# Fitting a minibinder to a DUF4440 domain

The site on this DUF4440 domain-containing protein is a broad sheet surface of aromatic and aliphatic side chains, bordered by charged ones. A binder must cover that irregular, greasy face while finding partners for the polar groups it buries along the way.

The target sequence is MAGYWRSDSLRFVSTQGITYGWQATLDRYRQRYPDAASRGTLRFEIVSTELLSDDSAFLVGRFFLTRPEKGDADGYFTLLWRKIDGAWVIVVDHTG

The starting minibinder, 88 residues long, is LPNPPFNAVSGSVNYKGKKFEVLTIYGEDDPPPNYSFIFIYKKRLLNLELSYKEGKKLRKLLEENAGKSPEIKLSEESKKEIEKFLKQ

Folding the sequences together gives this model.
Amino acid sequence: MAGYWRSDSLRFVSTQGITYGWQATLDRYRQRYPDAASRGTLRFEIVSTELLSDDSAFLVGRFFLTRPEKGDADGYFTLLWRKIDGAWVIVVDHTG
Amino acid sequence: LPNPPFNAVSGSVNYKGKKFEVLTIYGEDDPPPNYSFIFIYKKRLLNLELSYKEGKKLRKLLEENAGKSPEIKLSEESKKEIEKFLKQ
Repeated sequence: MAGYWRSDSLRFVSTQGITYGWQATLDRYRQRYPDAASRGTLRFEIVSTELLSDDSAFLVGRFFLTRPEKGDADGYFTLLWRKIDGAWVIVVDHTG
Repeated sequence: LPNPPFNAVSGSVNYKGKKFEVLTIYGEDDPPPNYSFIFIYKKRLLNLELSYKEGKKLRKLLEENAGKSPEIKLSEESKKEIEKFLKQ
């Protein structure tokens, strides 16, 4: 989770709803993917990027996940970036 | 279900006296054959593709030089892309 906004206002959006906050997102990820087999192998492609303003940007990508036991998955994701305190960070991650 | 979160890094670099802001995302387990970096200059954006090996060096440069703007060394192909971008 390096480079994600270290804030209670971070949003991780999926088909299961919204997780708010950096720590809550990390905790949920650790609970869902406790080991390497359950995490699988992630590959992705950047589809497009756009500057929305001097301090915001939008990224669209596609992911490919290979998991021997849980089966393979793929989909699209979006990342909203903001420049906060001189650093570009991800403030919204939406998959699904 | 949703994919795991990414890792991201951002920073600034210099190319011929011009300061670029640079962003990238990466996964830890299956790096792509090419490594995409987002370069931002004067409200414009360039998506620059580097080899995985060269991209990993640039990521490390950004991580090790927080708050600084180190000079970047790029391949001749990447220099052509940046020069084309700057002439627009």

All structures and binding effects described here are inferred by computation, not observed in experiments. Each mutant is compared with its parent, the best design up to that point. Replacements are always in the binder.

## E21R and L23V

Binder E21 forms a salt bridge with target K83 and a hydrogen bond to W88, while binder L23 rests against target W81 and W88. Together, E21R and L23V are predicted to be very harmful.

Valine still touches both tryptophans, but arginine loses the salt bridge and bonds to the target's G86 backbone. Placing a positive charge near a lysine is a plausible cost, although the valine may share the blame.

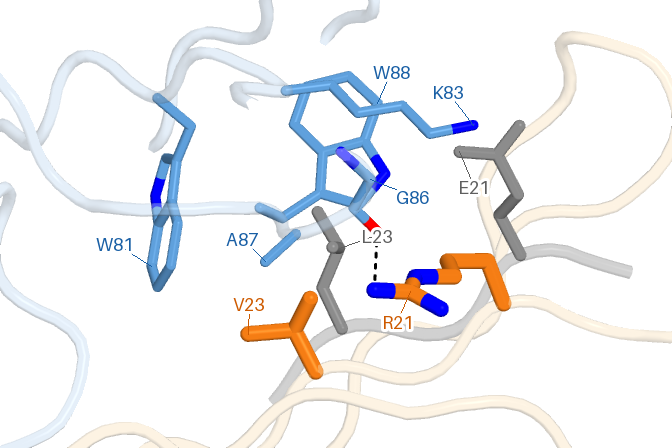
E21R and L23V near target W81, K83, G86 and W88, with old side chains in gray, new ones in orange and target residues in blue. Throughout, dashed lines are the polar contacts of just the one model drawn; the description keeps to bonds found in a majority of the models.

## L23R

Here only L23, the binder's second-strand contact with target W81 and W88, changes. The prediction for L23R is severe harm.

No reliable pose emerges, so new contacts cannot be described. A long, charged side chain is probably hard to accommodate against these rings.

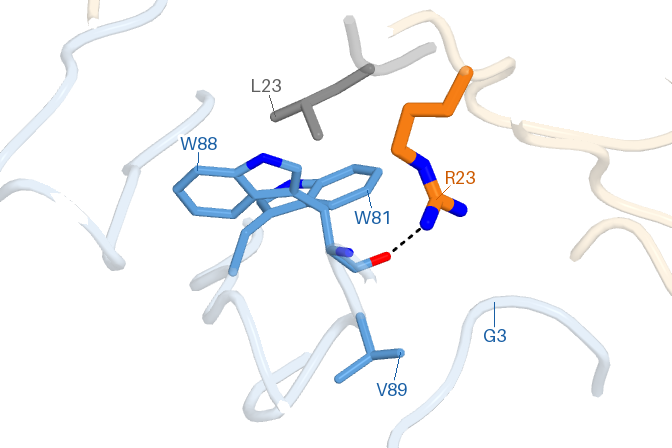
L23R with target G3, W81, W88 and V89.

## F6M

F6, in the binder's opening loop, sits among target Y4, L42, F44, F77 and L79. F6M is predicted to be helpful, and this mutant becomes the parent.

Methionine keeps F44, F77 and L79, while binder N3 gains a hydrogen bond to target D93 and binder P4 reaches F63. A flexible hydrophobic chain may fit this pocket more easily than a rigid ring, letting the loop settle.

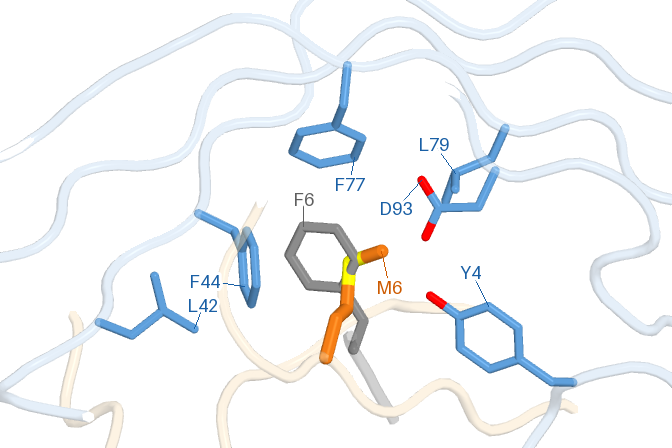
F6M among target Y4, L42, F44, F77, L79 and D93.

## P2A, P5K and E21D

Binder P2 touches target F12, R32 and Y33, P5 lies against Y29 and Y33, and E21 pairs with K83. The combination of P2A, P5K and E21D is predicted to be harmless but no advance, so the parent stays.

Alanine retains F12, lysine bonds to the target's G40 backbone, and aspartate preserves the salt bridge. Binder N3 loses its bonds to target D93 and T95, so gains and losses may cancel.

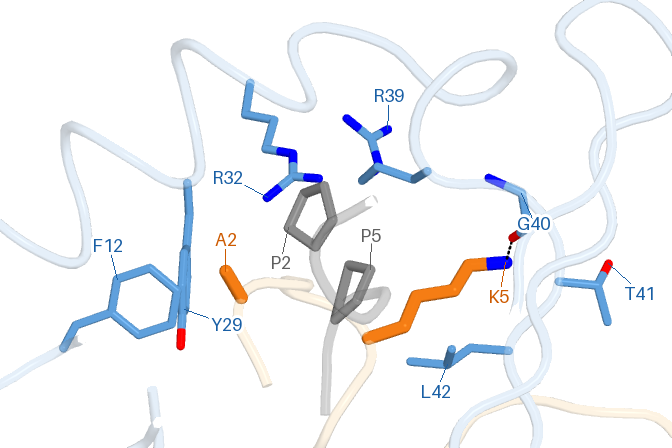
P5K and P2A near target F12, Y29, R32, G40 and L42, with the old binder laid onto the new pose.

## T24A, P32A and K43R

Binder T24 and P32 only graze target W81 and R43, respectively, and binder K43 forms a salt bridge with D54. T24A, P32A and K43R are together predicted to be helpful, and all are carried forward.

Arginine keeps the bridge, and neither alanine makes substantial contact. At the chain's tip, binder L1 now meets target T15, F63 and T95. The benefit may be indirect and cannot be assigned to one replacement.

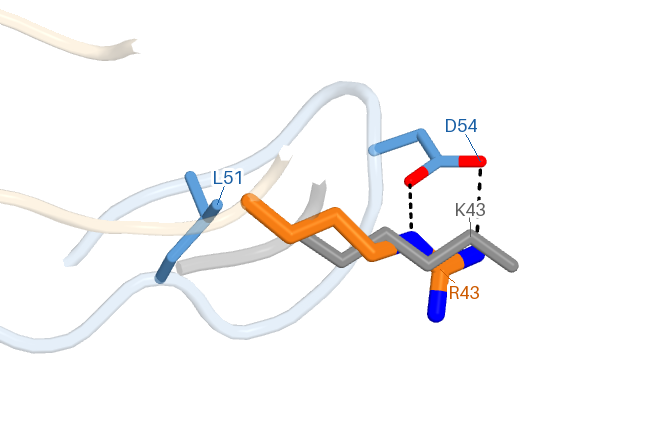
K43R beside target L51 and D54.

## A24P

A24 lies in the binder's second strand and hardly reaches target W81. Proline here is predicted to be very harmful.

It makes no more contact than alanine, yet the pose shifts and binder L1 moves to target F44, F77 and D93. Proline lacks a backbone amide hydrogen and likely distorts the strand that presents binder L23 and I25.

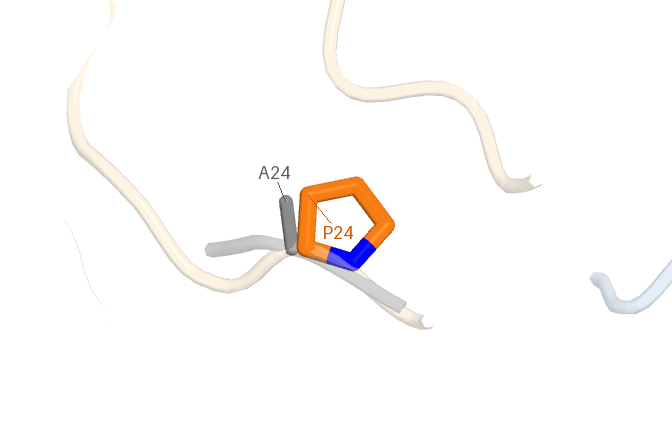
A24P, with no target residue close enough to be drawn.

## E21Y, L23S and E28D

Binder E21 and L23 cover target K83, W81 and W88, while E28 forms a salt bridge with R39. E21Y, L23S and E28D come out as harmless overall in the prediction, leaving the parent in place.

Tyrosine hydrogen-bonds to K83, serine does so to W81, and aspartate touches R39 without a bridge. The new polar bonds may offset the losses. In this company, position 23 does not need a hydrophobic side chain.

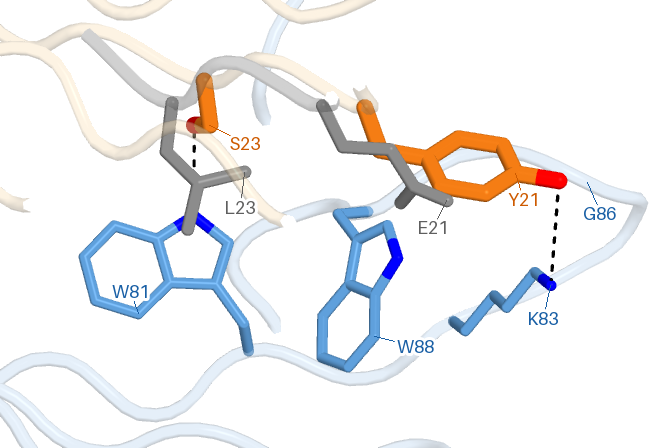
E21Y and L23S beside target W81, K83, G86 and W88.

## P4V and L45A

Binder P4 nestles against target L42, F63 and T95, and L45, in the fourth strand, spans T49, E50 and L51. P4V with L45A is predicted to be harmful.

Valine keeps only L42, and alanine only T49. Both patches lose coverage, and either could account for the decline.

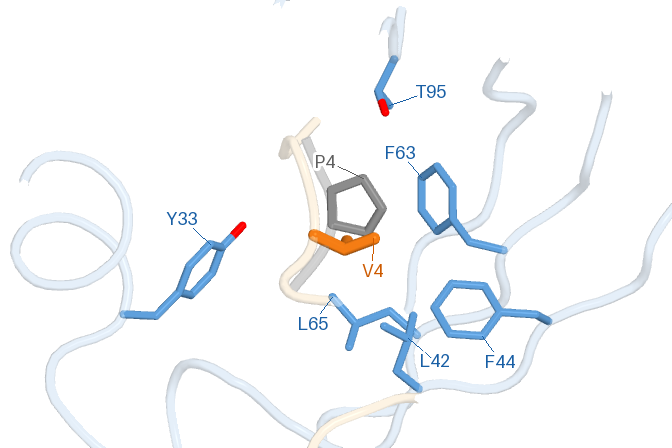
P4V near target L42, F63, L65 and T95.

## P5M and A8W

Binder P5 contacts target Y29, Y33, R39, L42 and L65. A8, in the first strand, lies against target G3 and Y4 and shares a backbone hydrogen bond with G3. For P5M with A8W, the predicted harm is large.

Methionine retains only R39. Tryptophan reaches W81 and I90 but loses the backbone bond, suggesting that its bulk pushes the chains out of alignment. The two effects cannot be separated here.

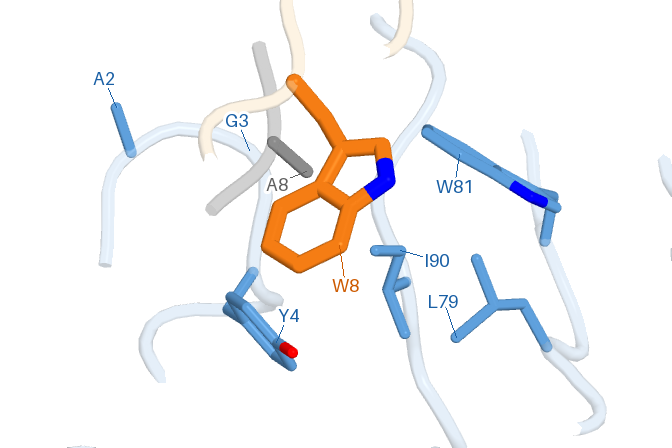
A8W among target G3, Y4, W81 and I90.

## A24E, D29Y and N34V

Binder D29 forms a salt bridge with target R39, whereas A24 merely brushes W81 and N34 brushes R43 and F44. A24E, D29Y and N34V are predicted to be harmful as a set.

Tyrosine only skims target residues 39 to 42, glutamate remains peripheral, and valine has no stable contact. The lost charge pair is one possible cause.

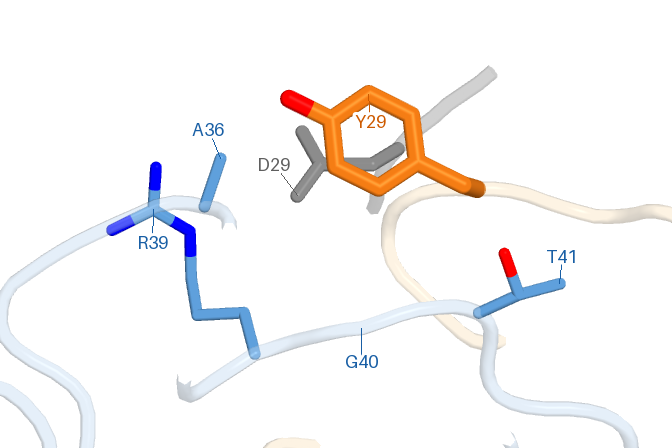
D29Y near target R39, G40 and T41.

## P5I and E28R

Binder P5 occupies the patch around target Y29, Y33 and L65, and E28 pairs with R39. A harmful effect is predicted for P5I with E28R.

Isoleucine turns toward target M1, Y4 and F12, keeping only Y29 of the old partners. Arginine bonds to Y29 and the R39 backbone, but these contacts apparently do not repay the altered packing and lost salt bridge.

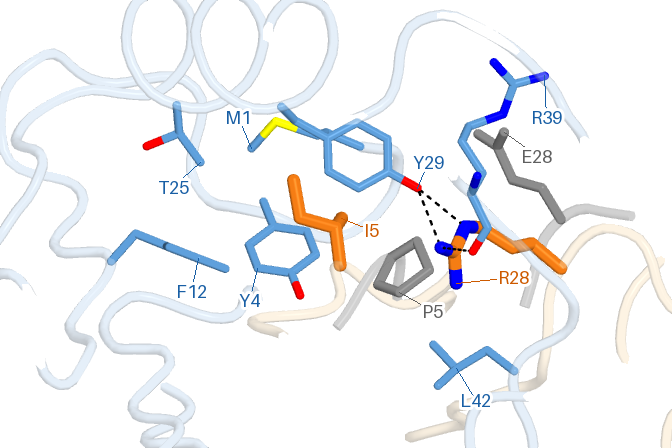
P5I and E28R with target M1, Y4, F12, Y29, R39 and L42.

## N3H and A24G

Binder N3 touches target F12 and hydrogen-bonds to V13, Y33, D93 and T95, while A24 scarcely meets W81. N3H with A24G is predicted to be harmless, with no gain, and is not kept.

Histidine retains the Y33 bond and leans on F63 and T95, while glycine stays peripheral. Binder L1 loses its contacts, but P2 and P4 gain others. This loop seems to have more than one workable arrangement.

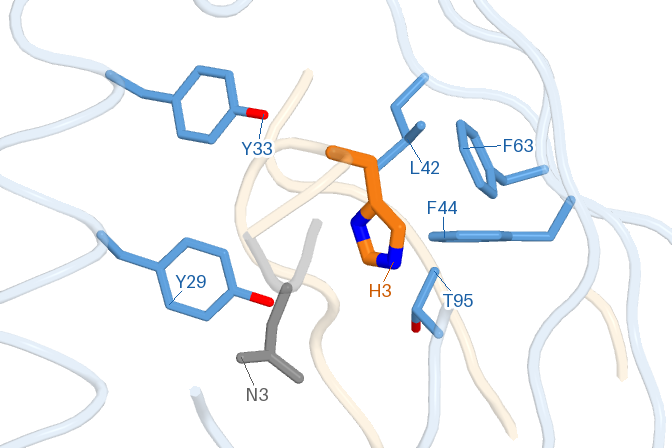
N3H near target Y33, F63 and T95, with the old binder laid onto the new pose.

## A8M

Binder A8 sits close to target G3 and Y4, bonded to the G3 backbone. On its own, A8M is predicted to be very harmful.

Methionine reaches target W81, V89 and I90, while the backbone bond moves to A2. The added contacts bring no net benefit, probably because the chains must adjust to make room for the larger side chain.

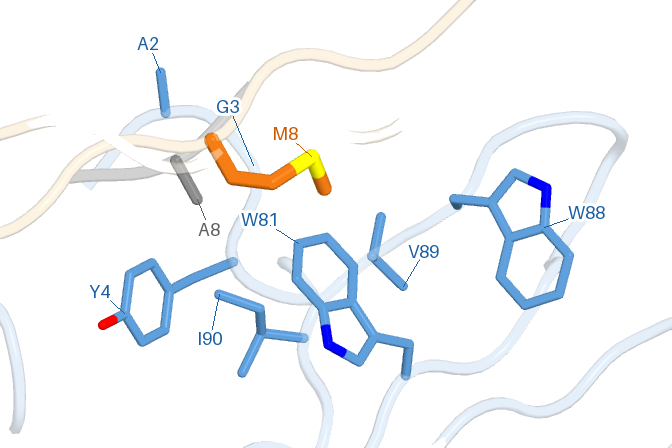
A8M among target A2, G3, W81, V89 and I90.

## L1M and A8L

Binder L1 bonds through its backbone to target T15 and touches F63 and T95, while A8 adjoins G3 and Y4. Great harm is predicted from L1M with A8L.

The methionine moves to target Y33 and R67. Leucine reaches W81 and I90 and, as with A8M, the backbone bond switches to A2. Crowding at position 8 is a consistent explanation, though L1M may contribute.

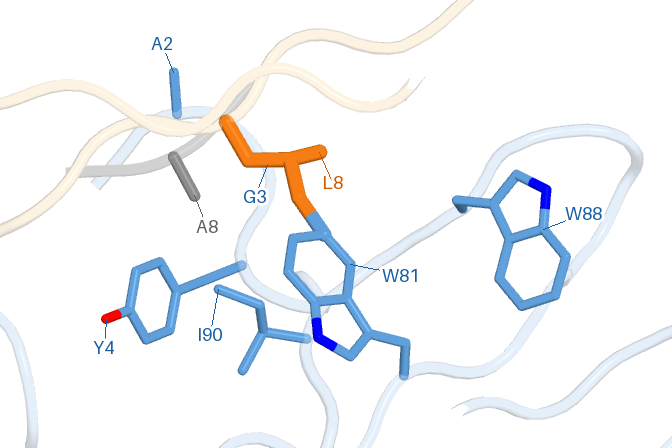
A8L among target A2, G3, W81 and I90.

## P33S and S36A

Binder P33, in a loop, lies along target T41, L42 and R43, and S36, in the third strand, touches I46. The pair P33S and S36A is predicted to be helpful and gives the new parent.

The new serine makes only slight contact, while alanine touches F44 as well as I46. Binder I25 also gains target L79 and W81. Removing a hydroxyl from a greasy patch may help, as may freeing the loop, but neither replacement is tested alone.

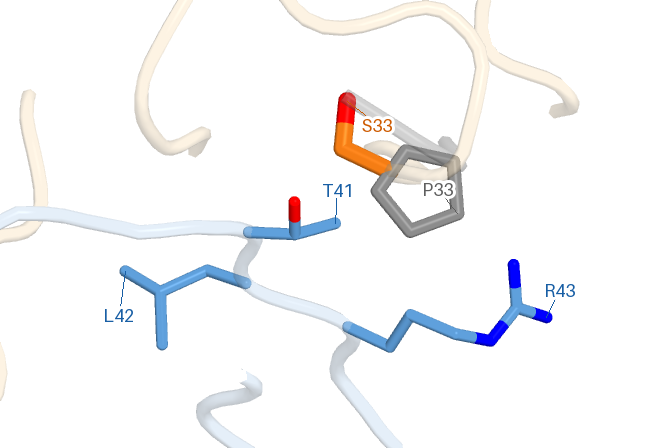
P33S beside target T41, L42 and R43.

## L23I and N34M

Binder L23 rests on target W81 and W88, while N34 touches R43 and hydrogen-bonds to the backbone of L42 and F44. L23I with N34M is predicted to be very harmful, so the parent stands.

Isoleucine keeps both tryptophans, but methionine retains only R43. The lost hydrogen bonds are a likely cost. Isoleucine, like valine earlier, also branches close to the backbone and may fit poorly.

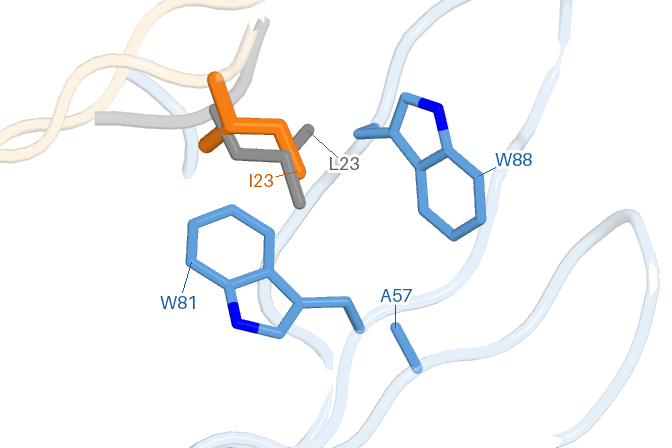
L23I beside target A57, W81 and W88.

## The resulting design

The best design carries F6M, T24A, P32A, P33S, S36A and K43R. It is predicted to be far better than the start, with a confidently modelled interface.

Its sequence is LPNPPMNAVSGSVNYKGKKFEVLAIYGEDDPASNYAFIFIYKRRLLNLELSYKEGKKLRKLLEENAGKSPEIKLSEESKKEIEKFLKQ

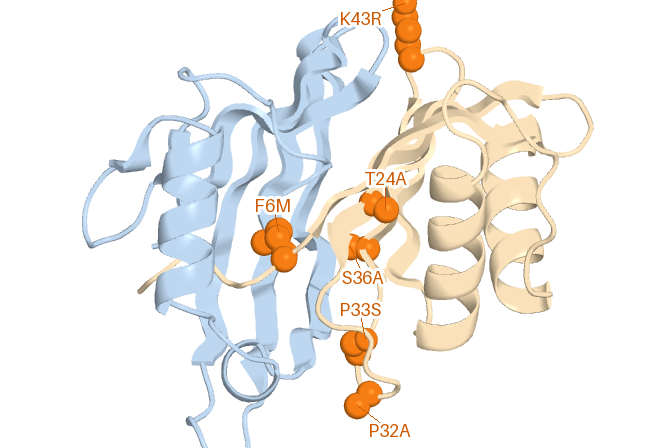
The whole final complex, with the target in pale blue, the binder in pale orange and side chains that differ from the start as orange spheres.

## What this target wants

The predictions favor a hydrophobic center in which binder M6 and I25 cover target F44, F77 and L79, with flexible methionine preferred to phenylalanine at position 6. Binder P4 and P5 fill the neighboring aromatic patch, A36 meets target F44 and I46, and I38, I40 and L45 extend the coverage toward T49 and L51. Position 8 is best kept as a small alanine. Leucine suits position 23 against target W81 and W88, although serine is tolerated in one combination.

Around the rim, the favored designs offer target K83 an acid or hydrogen-bonding partner at position 21, R39 a nearby acid, and D54 a base at position 43. They also keep binder N34 bonded to the target's backbone.

The clearest things to avoid, each predicted to be very harmful alone, are added bulk at position 8, arginine at 23 and proline at 24. Mutants that swap the acids at 21 or 28 for arginine, or put valine or isoleucine at 23, are also disfavored, though those replacements always come with others.